Reading an Antibody Interface on Ribosomal Protein bS6, One Replacement at a Time

The target is the small ribosomal subunit protein bS6 from bacteria, a component of the ribosome's small subunit. The sequence shown may be one domain of it.

Target sequence: MIRKYEACILIDPGLDHSELEEEINNILEILKSSGTNVVHHELWGRRTLMYPIKKKNEGYYYLFHFETTPDTLKKINDGLKHREKVLRTLILNIKEFPEFTKNGESESQ

The site is mostly β-strand surface. Trp44 and Leu43 offer broad apolar contact, with Cys8, Leu63, Leu90 and Leu92 nearby. Polar and charged groups surround them: Glu6, Glu42, and the neighbouring arginines Arg46 and Arg47. Loop residues such as Pro98, Glu99 and Thr101 lie at one edge.

The binder is an antibody Fv. H: marks its heavy chain and L: its light chain; residues without a prefix belong to the target. Numbering runs sequentially along each chain, so it differs from standard antibody schemes.

Starting design: VH: QVQLVQSGAEVRKPGASVKVSCKASGDSFNSYGLSWVRQAPGQGLEWMGSIAPFFNYRAYAQKFQGRVTITADESTSTAYMELSSLRSEDTAIYYCARGLGRSYRFPSWGKGTLVTVSS VL: DIQMTQSPSTLSASIGDRVTITCRASEGILFHLAWYQQKPGKAPKLLIYKADNLGSGAPSRFSGSGSGTDFTLTISSLQPDDFATYYCQQYFTDPITFGGGTKLEIK

The two are predicted to dock like this:
């Protein structure tokens, strides 16, 4: 069963632009190497956390939209939890992808 | 697009509290943030706070910290904003607003709830 | 906090004019800027997001430009329906902030 997912990935606020771009590429590699069809990814923004995560009070929230099987999610979570700069991963099964933009599709920030 | 239906106008005395509701229709409540923005008569837009429960996100503008509580009830697709210790300066239209999957812009707005604070 | 300075606060223009409204952020916000149109008694309507992307239902005579700190909204040929108040909004970092608004009036 192929299902649609939205992942919100919280990234260390201390990364500069180049380091953030590199970390996003690492995350994309984990998704793609798991046989996942990545449809879209986009920076939501830099947000204040309700409570600290790994001693950080804020972080970059990145959204990824992808299609895969439920069995593949364990591989994705395992790969992401080994990333030092990934503070948290939340994955939701969704019914429909949100509307995308040209900038969102081509962004590598 | 999500439709946002807000509760009706309220009149309150100074010192009281008010709780405004915003019911979302459509398929997207569980993955999106919801924000509260107010507008006093003849004034601009003022962000009060946002909530995105599935992302463990809740933030308030410093001005309202300690007086505002924003909550969400997923089972009814309804968000709430409660403002306490009301003052006459709190007389405003209170809007809820929601983005599609990426709560960084507000393509969907409720029609607003007028809250009047008068003696 | 990122302060959004919008200018002018009031603008008078005639139908058919090219109109430009500016918005300056106190810190860099990349392209995380939106423009809204608001008519009296109505909720704001999204016109532009990500600085230069036209929102669903917005007329093509609206365009946005800029990145970093300096942004503009342009109406290429003003129509009667365009007389309203316009707000910019940054959504890069908390707290989310709006510009003070530009009231566009008929000359």
């Amino acid at each position: 069963m192929i299902r649609k997912y939205e992942a919100c990935i919280l990234i260390d606020p201390g990364l500069d632009h180049s380091e953030l771009e590199e970390e996003i590429n690492n995350i994309l590699e984990i998704l793609k190497s798991s046989g996942t069809n990545v449809v879209h990814h986009e920076l939501w923004g830099r947000r204040t956390l309700m409570y600290p995560i790994k001693k950080k009070n804020e972080g970059y929230y990145y959204l990824f939209h992808f299609e895969t099987t439920p069995d593949t999610l364990k591989k994705i979570n395992d790969g992401l939890k080994h990333r030092e700069k990934v503070l948290r991963t939340l994955i939701l099964n969704i019914k429909e992808f949100p509307e995308f933009t040209k900038n969102g599709e081509s962004e590598s920030q | 697009q999500v439709q946002l239906v807000q509760s009706g106008a309220e009149v309150r005395k100074p010192g009281a509290s008010v709780k405004v509701s915003c019911k979302a229709s459509g398929d997207s409540f569980n993955s999106y943030g919801l924000s509260w923005v107010r507008q006093a008569p003849g004034q601009g837009l003022e962000w009060m706070g946002s909530i995105a429960p599935f992302f463990n996100y809740r933030a308030y503008a410093q001005k309202f910290q300690g007086r505002v509580t924003i909550t969400a009830d997923e089972s009814t697709s309804t968000a709430y904003m409660e403002l306490s210790s009301l003052r006459s300066e709190d007389t405003a239209i209170y809007y809820c607003a929601r983005g599609l999957g990426r709560s960084y812009r507000f393509p969907s707005w409720g029609k607003g709830t007028l809250v009047t604070v008068s003696s | 906090d990122i302060q959004m300075t919008q200018s002018p606060s009031t603008l008078s223009a005639s139908i058919g004019d090219r109109v430009t409204i500016t918005c300056r952020a106190s810190e860099g916000i990349l392209f995380h800027l939106a423009w809204y149109q608001q008519k009296p008694g109505k909720a704001p309507k999204l016109l532009i997001y990500k600085a230069d992307n036209l929102g669903s239902g917005a007329p093509s005579r609206f365009s946005g430009s800029g990145s970093g700190t300096d942004f503009t909204l342009t109406i290429s040929s003003l129509q009667p329906d365009d007389f309203a108040t316009y707000y910019c909004q940054q959504y890069f970092t908390d707290p989310i902030t709006f510009g003070g608004g530009t009231k566009l009036e008929i000359k």

In this starting model, H:Phe54 and H:Phe55 meet the apolar strands, H:Tyr57 and H:Tyr104 lie against Trp44, and L:Asp94 pairs with Arg47. Everything here is computed, not measured: both the structures and the effect of each sequence change are inferred from a model's predictions. Each candidate is compared with the working design, the best found so far.

1. The first candidate combines H:N30Y, H:L100R and L:D94G. H:Asn30, in CDR-H1, has no steady contact with the target, and H:Leu100, in CDR-H3, only grazes Pro98. L:Asp94, in CDR-L3, forms a salt bridge with Arg47 and hydrogen-bonds to the backbone of Thr48. Versus the working design, this variant is probably the weaker binder, so none of the replacements is kept. The model cannot place it confidently, so its new contacts are unreadable. Glycine has no side chain to offer Arg47, and that lost charge pairing is a likely contributor.

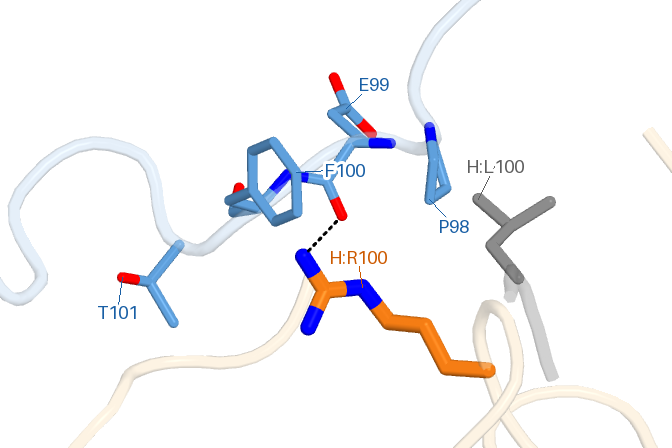
Close-up of H:L100R, with the old side chain in gray, the new one in orange, and target residues including Pro98 and Glu99 in blue. In every panel, a dashed line is a polar contact in that particular model; the text goes by what most predictions agree on, which may be fewer bonds.

2. The next candidate pairs H:D27A with H:L100R. H:Asp27, in CDR-H1, has no steady target contact, and H:Leu100 again starts with its slight touch on Pro98. The two changes together seem to help, by prediction, and both enter the working design. H:Arg100 now lies against Pro98, H:Ala27 brushes Gln109, and H:Arg105 gains a salt bridge with Glu42. That new charge pairing may contribute. H:L100R also featured in the previous candidate, so that replacement alone does not settle the outcome.

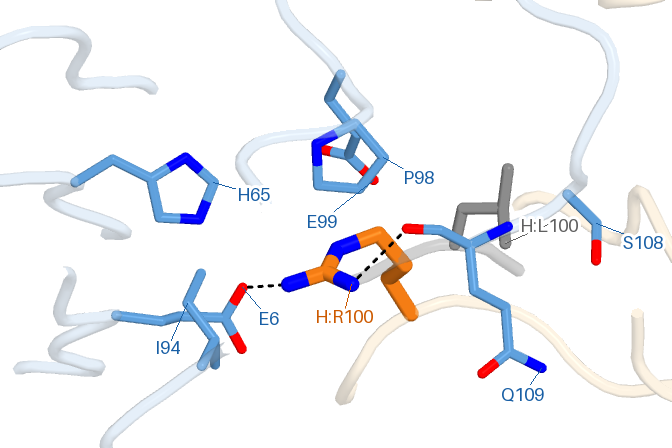
Close-up of H:L100R, with Pro98, Glu99 and Gln109 among the target residues drawn.

3. This candidate carries H:F55Y, L:F31N and L:T93A. H:Phe55, in CDR-H2, rests against Cys8 and Leu90, and its backbone hydrogen-bonds to Tyr61. L:Phe31 has no steady contact, while L:Thr93 lightly touches Arg46 and Arg47. After these replacements, the binder is predicted to bind more tightly, and all three are carried forward. H:Tyr55 hydrogen-bonds to Glu6 while lying against Cys8 and Leu92; its backbone now bonds to Arg88. L:Ala93 sits against Arg46, and L:Glu27 forms a salt bridge with that arginine. Some contacts disappear, including the H:Arg105 bridge to Glu42. A plausible reason for the gain is that tyrosine keeps the aromatic ring and adds a polar group that Glu6 can use.

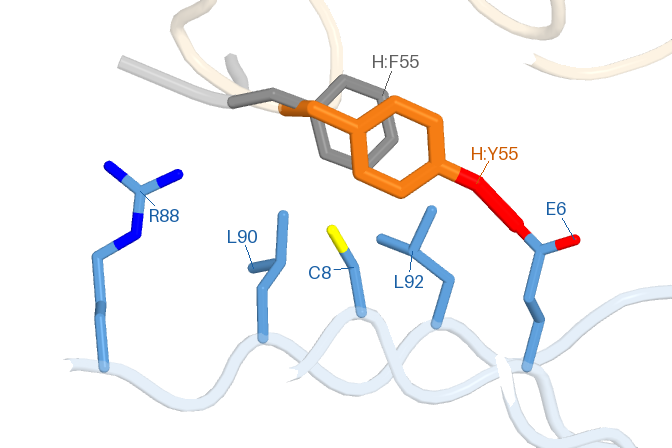
Close-up of H:F55Y, with Glu6, Cys8, Arg88, Leu90 and Leu92 drawn from the target.

4. Two heavy-chain replacements come next, H:G26D and H:F54L. H:Gly26, in CDR-H1, has no steady target contact; H:Phe54, in CDR-H2, lies against Leu92. With both in place, binding to the target is predicted to be stronger than for the working design, and both are kept. Yet H:Leu54 touches Leu90 and Leu92 only lightly, and H:Asp26 still makes no steady contact. L:Tyr49 does settle against Thr101. Leucine suits an aliphatic neighbourhood, but these contacts do not really explain the gain.

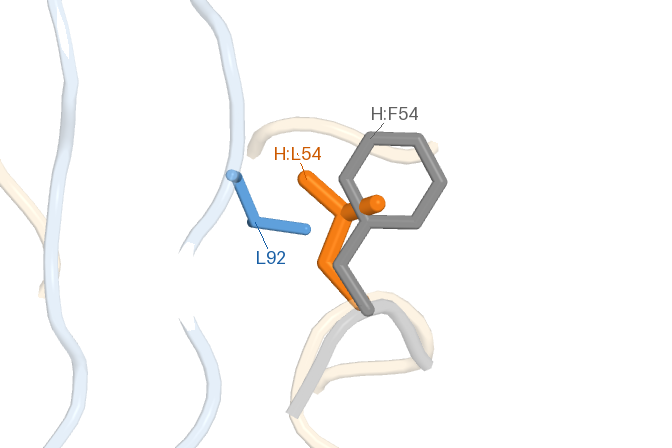
Close-up of H:F54L, with Leu92 drawn from the target.

5. Here the replacements are H:Y32E, H:N56Q and H:Y57R. H:Tyr32 grazes Ser108, H:Asn56 grazes Met50 and Arg88, and H:Tyr57 lies against Trp44 and Arg47. Candidate scored; predicted verdict: a loss. The working design stands. H:Gln56 gains a hydrogen bond to Arg88, and H:Arg57 bonds to the backbone of Thr48, but H:Arg57 also sits near the like-charged Arg47. Contacts from H:Ala52 to Trp44 and from H:Arg102 to Trp44 and Leu63 are lost. Repulsion between the two arginines is a likely part of the cost, though three changes arrived together.

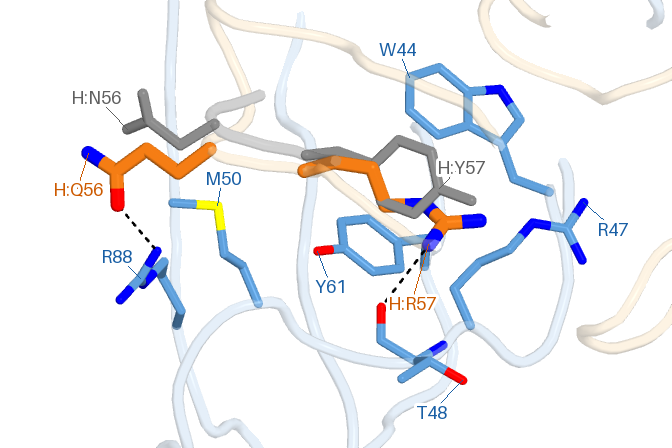
Close-up of H:Y57R and H:N56Q, with Trp44, Arg47, Thr48 and Arg88 among the target residues drawn.

6. This candidate joins H:Y55K, L:F92Y and L:D94A. H:Tyr55 now hydrogen-bonds to Glu6 and touches Cys8, Trp44 and Leu63. L:Phe92, in CDR-L3, covers Leu43 and Tyr60 and shares a backbone-to-backbone hydrogen bond with Arg46. L:Asp94 holds its salt bridge with Arg47 and its bond to the Thr48 backbone. Versus the working design, the variant is probably a much weaker binder, and nothing is kept. No trustworthy placement emerges, so new contacts cannot be described. Alanine removes the charge facing Arg47, which probably contributes, but the candidate does not separate this from the loss of the H:Tyr55 ring.

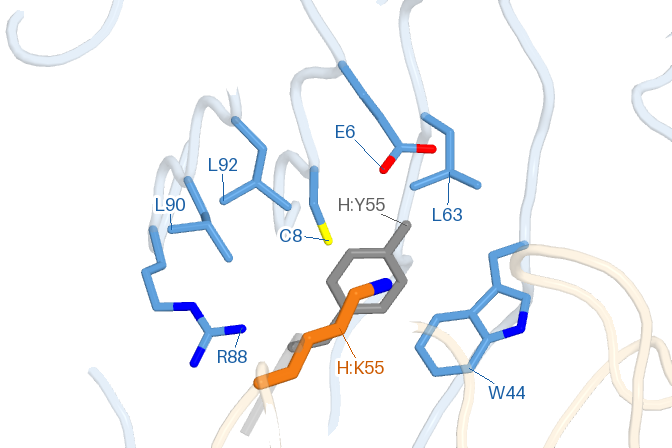
Close-up of H:Y55K, with the variant laid onto the earlier design's pose and Glu6, Cys8, Trp44 and Leu63 among the target residues drawn.

7. Three light-chain replacements follow: L:E27Y, L:Y49F and L:F92L. L:Glu27 forms a salt bridge with Arg46, L:Tyr49 lies against Thr101 and hydrogen-bonds to Glu107, and L:Phe92 covers Leu43 and Tyr60. The combined change seems to hurt badly, by prediction, and the working design is unchanged. L:Tyr27 and L:Phe49 make no steady contacts. L:Leu92 keeps the backbone bond to Arg46 and adds one to Arg47, but loses the side-chain contacts with Leu43 and Tyr60. Losing the aromatic ring at L:92 is one likely cause among three.

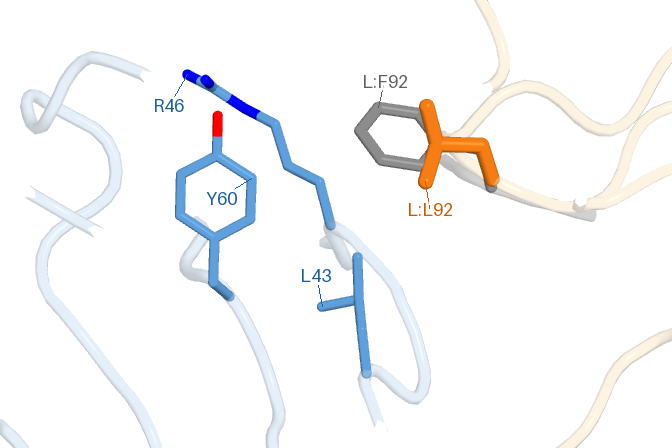
Close-up of L:F92L, with Leu43, Arg46 and Tyr60 drawn from the target.

8. The heavy chain now takes H:A52G, H:L54P and H:Y104R. H:Ala52 sits against Trp44, H:Leu54 lightly touches Leu90 and Leu92, and H:Tyr104, in CDR-H3, lies against Trp44 and Arg47. After these replacements, the binder is predicted to bind far more loosely, and none is adopted. H:Gly52 and H:Pro54 lose steady contact. H:Arg104 stays against Arg47 but no longer against Trp44, and H:Tyr55 also leaves Trp44. Placing one positive charge beside another is a likely penalty, alongside the lost apolar contact.

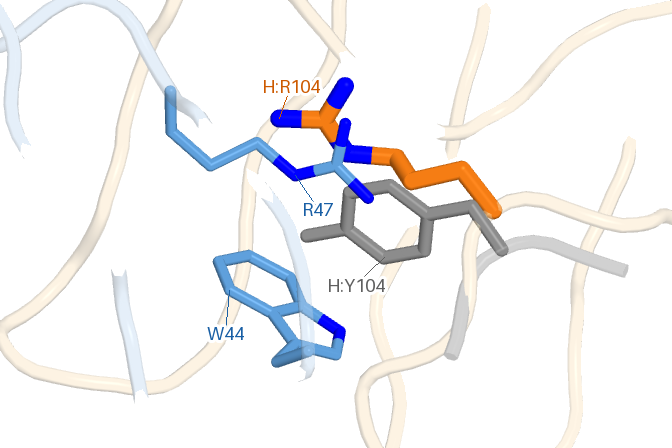
Close-up of H:Y104R, with Trp44 and Arg47 drawn from the target.

9. Next come H:R105Y and L:N53S. H:Arg105, in CDR-H3, forms a salt bridge with Glu105 and hydrogen-bonds to the backbone of Ser106. L:Asn53, in CDR-L2, brushes Thr101 and Lys102. With both in place, binding is predicted to be about the same as for the working design, which is retained. H:Tyr105 makes no steady contact, L:Ser53 touches only Lys102, and H:Tyr55 adds contact with Leu92. The lost salt bridge suggests a cost that does not appear, and the contacts do not settle why.

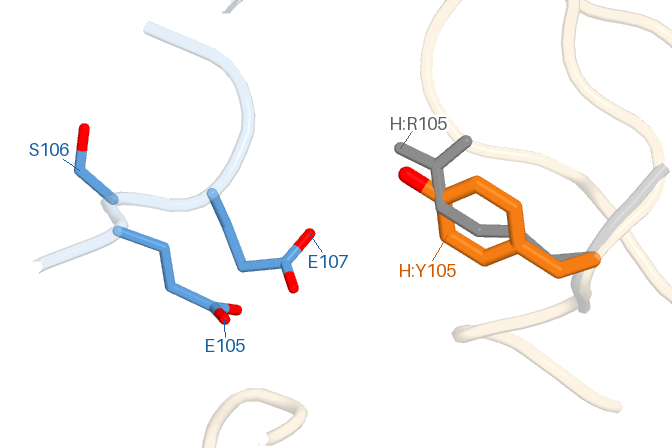
Close-up of H:R105Y, with Glu105, Ser106 and Glu107 drawn from the target.

10. This candidate contains H:A52L, H:Y104M and L:N53S. H:Ala52 lies against Trp44, H:Tyr104 spans Trp44 and Arg47, and L:Asn53 has only its light touches on Thr101 and Lys102. Candidate scored; predicted verdict: a gain. All three replacements join the working design. H:Leu52 and H:Met104 retain their predecessors' contacts, while L:Ser53 makes no steady one. Elsewhere, H:Tyr55 reaches Glu6, H:Arg100 meets Glu99, and H:Arg102 meets Pro98. Larger apolar bulk at H:52 plausibly suits Trp44, though H:Y104M may share the credit.

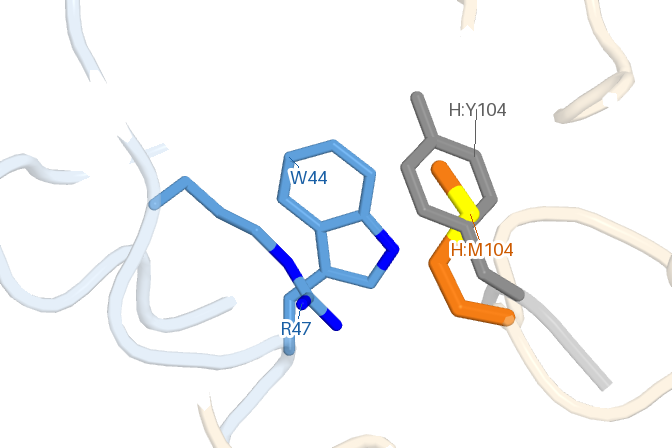
Close-up of H:Y104M, with Trp44 and Arg47 drawn from the target.

11. The pair tried here is H:L52N and L:Y49F. H:Leu52 rests against Trp44, while L:Tyr49 has no steady contact in the current model. Versus the working design, the variant is probably the weaker binder, and neither replacement is kept. H:Asn52 merely grazes Trp44, and L:Phe49 grazes Glu107. The newer contacts to Glu6, Glu99 and Pro98 also vanish. A polar amide is likely a poorer partner than leucine for Trp44's large aromatic surface.

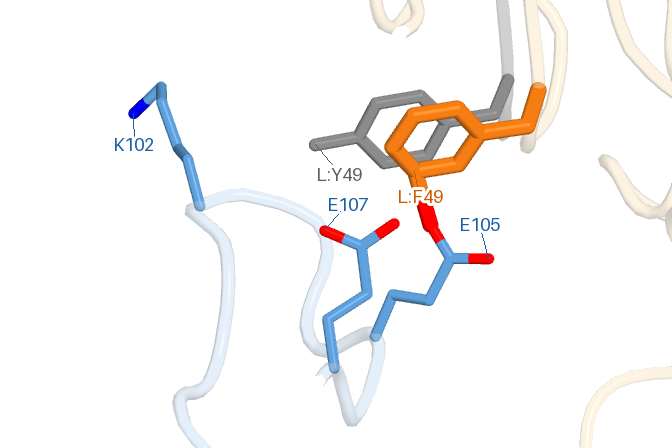
Close-up of L:Y49F, with Lys102, Glu105 and Glu107 drawn from the target.

12. The light chain receives L:D52E, L:F92Y and L:A93L. L:Asp52, in CDR-L2, has no steady contact; L:Phe92 covers Leu43 and Tyr60; L:Ala93 sits against Arg46. The combined change seems to hurt badly, by prediction, so the working design stays. L:Tyr92 keeps Leu43 and the backbone bond to Arg46 but loses Tyr60, and L:Leu93 still meets Arg46. Across the interface, H:Tyr55 loses Glu6 and Trp44, and H:Arg102 loses Pro98. The direct contacts explain little of so large a drop; extra bulk at L:93 is one possibility.

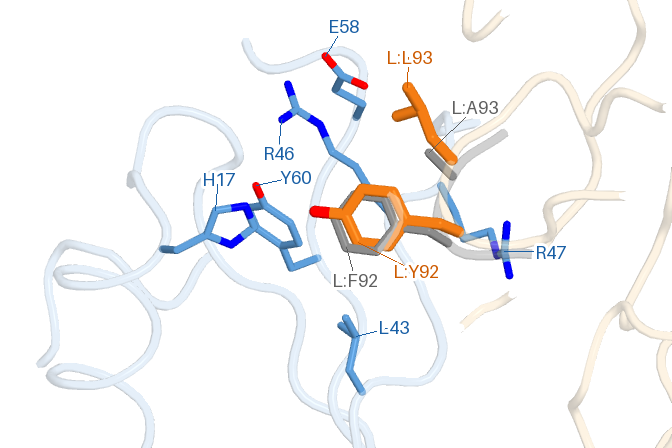
Close-up of L:F92Y and L:A93L, with Leu43, Arg46, Arg47 and Tyr60 among the target residues drawn.

13. Three heavy-chain positions change: H:N56W, H:A59H and H:R100H. H:Asn56 grazes Met50, H:Ala59 grazes Thr48, and H:Arg100 forms a salt bridge with Glu99. After these replacements, the binder is predicted to bind more loosely, and none is carried forward. H:Trp56 only brushes Leu90, H:His59 lies against Thr48, and H:His100 hydrogen-bonds to the Glu99 backbone. Meanwhile, H:Tyr55 and H:Met104 leave Trp44, and H:Arg58 leaves Met50. Loss of that apolar contact is a likely cause, but which replacement triggers it is unclear.

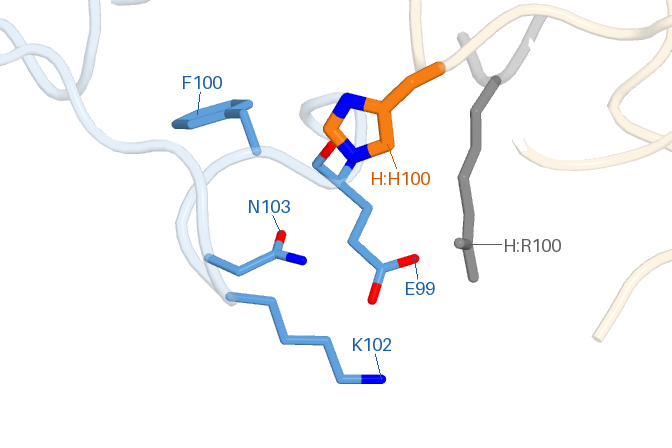
Close-up of H:R100H, with Glu99, Phe100, Lys102 and Asn103 drawn from the target.

14. This candidate has L:D52S and L:F92Y. L:Asp52 still makes no steady contact, and L:Phe92 covers Leu43 and Tyr60. With both in place, binding is predicted to be about the same as for the working design, which is retained. L:Ser52 also makes no steady contact. L:Tyr92 keeps Leu43 and the Arg46 backbone bond, probably because its aromatic ring is preserved. This result makes L:F92Y an unlikely sole cause of the large drop two candidates earlier.

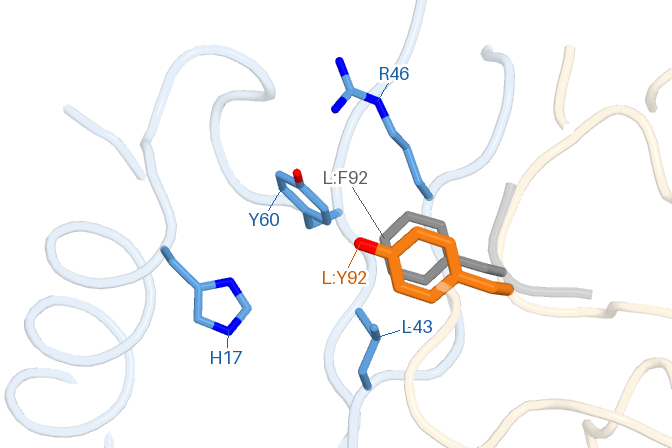
Close-up of L:F92Y, with His17, Leu43, Arg46 and Tyr60 drawn from the target.

15. H:S103A is now combined with L:D52S. H:Ser103, in CDR-H3, lightly touches Trp44, and L:Asp52 has no steady contact. Candidate scored; predicted verdict: neutral. The working design remains in place. H:Ala103 keeps the same light touch, L:Ser52 stays clear of the target, and H:Met104 loses Arg47. Neither original side chain does much here, which probably explains the small effect.

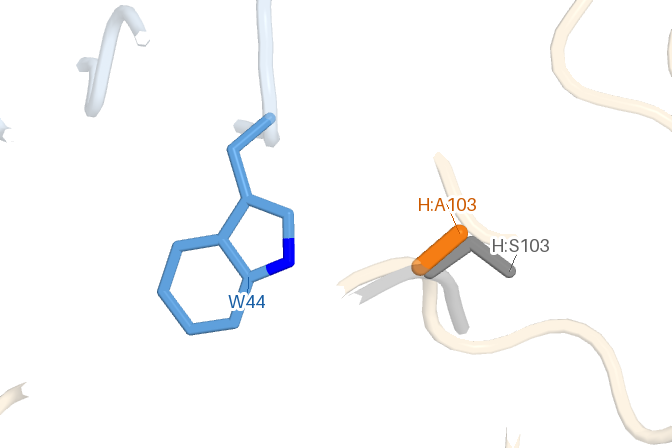
Close-up of H:S103A, with Trp44 drawn from the target.

16. The replacements are H:L54I, H:R100G and L:A93S. H:Leu54 now lies against Leu92, H:Arg100 pairs with Glu99, and L:Ala93 sits against Arg46. Versus the working design, the variant is probably an equally good binder, so the working design is kept. H:Ile54 preserves the Leu92 contact, as expected from its similar size and polarity. H:Gly100 loses the salt bridge but shares a backbone-to-backbone hydrogen bond with Gln109, and L:Ser93 touches Arg46 and Arg47 lightly. Even the L:Glu27 bridge to Arg46 disappears without a predicted net cost.

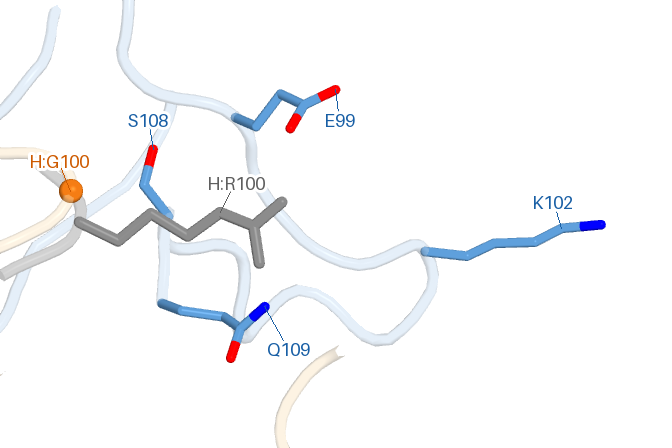
Close-up of H:R100G, with Glu99, Lys102, Ser108 and Gln109 drawn from the target.

17. Here H:L54N, H:R105G and L:A93L are combined. H:Leu54 lies against Leu92, H:Arg105 now only grazes Thr101, and L:Ala93 sits against Arg46. The combined change seems to hurt badly, by prediction, and nothing is kept. The pose is too uncertain to read. Asparagine is polar where Leu92 offers an aliphatic surface, a likely problem, although L:A93L may also contribute.

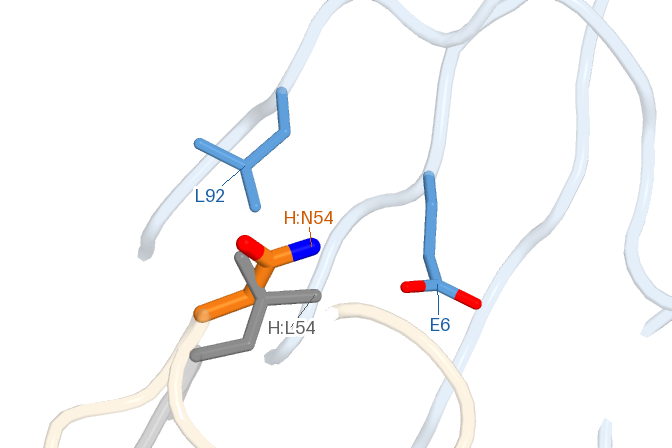
Close-up of H:L54N, with Glu6 and Leu92 drawn from the target.

18. This candidate brings L:L30F, L:D52N and L:D94W. L:Leu30, in CDR-L1, lies against His17, and L:Asp52 has no steady contact. L:Asp94 pairs with Arg47 and hydrogen-bonds to the Thr48 backbone. After these replacements, the binder is predicted to bind far more loosely, and the working design stands. L:Phe30 keeps His17 and adds Leu43, while L:Trp94 still lies against Arg47 but has no charge to pair with it. That lost pairing is the likeliest reason.

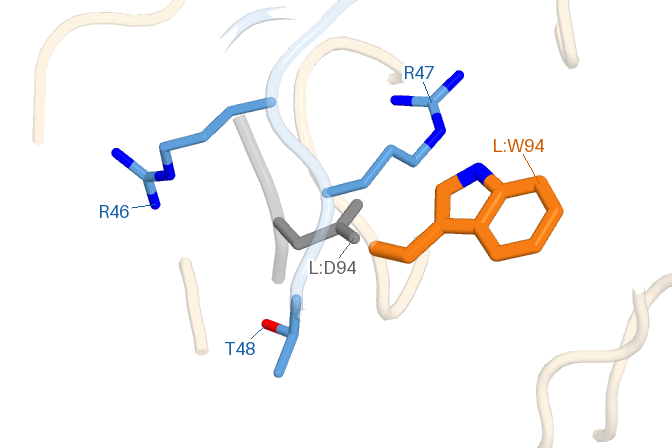
Close-up of L:D94W, with Arg46, Arg47 and Thr48 drawn from the target.

The overall best is therefore the design formed at candidate 10, predicted to bind far more strongly than the start. It carries H:G26D, H:D27A, H:A52L, H:F54L, H:F55Y, H:L100R, H:Y104M, L:F31N, L:N53S and L:T93A.

Final design: VH: QVQLVQSGAEVRKPGASVKVSCKASDASFNSYGLSWVRQAPGQGLEWMGSILPLYNYRAYAQKFQGRVTITADESTSTAYMELSSLRSEDTAIYYCARGRGRSMRFPSWGKGTLVTVSS VL: DIQMTQSPSTLSASIGDRVTITCRASEGILNHLAWYQQKPGKAPKLLIYKADSLGSGAPSRFSGSGSGTDFTLTISSLQPDDFATYYCQQYFADPITFGGGTKLEIK

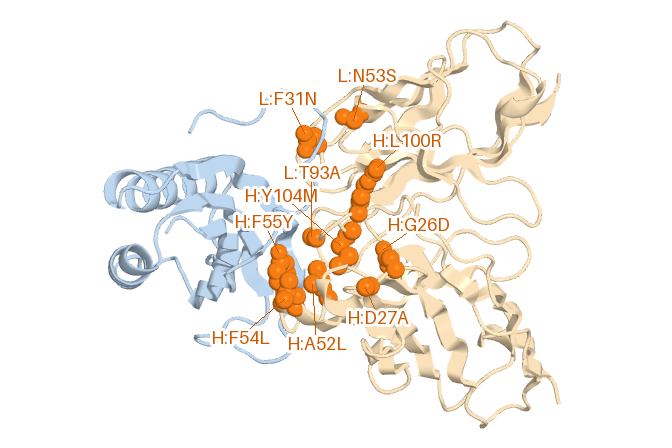
The whole final complex, with the target in pale blue, the binder in pale orange, and side chains that differ from the start as orange spheres.

What this target wants, as far as the predictions show, is an apolar and aromatic heavy-chain surface beside a light chain that answers its arginines. Around Trp44, they favor leucine at H:52 and uncharged bulk, tyrosine or methionine, at H:104. At H:54, leucine or isoleucine suits Leu92, while proline and asparagine appear only in candidates that fare much worse. Tyrosine at H:55 combines ring contact with a hydrogen bond to Glu6.

On the light chain, aspartate at L:94 has the most consistent support: glycine, alanine and tryptophan there all accompany losses, though never alone. An aromatic ring at L:92 is favored, with tyrosine apparently tolerated in place of phenylalanine. Small residues look safer at L:93, since leucine appears only in two sharply worse candidates.

The predictions advise against adding arginine beside Arg47, as at H:57 or H:104, and against polar or missing side chains facing Trp44 at H:52. The salt bridge from H:Arg100 to Glu99 looks useful but dispensable, and L:52 tolerates serine. Because every candidate changes several residues, these are leads to isolate one at a time, and then to test at the bench.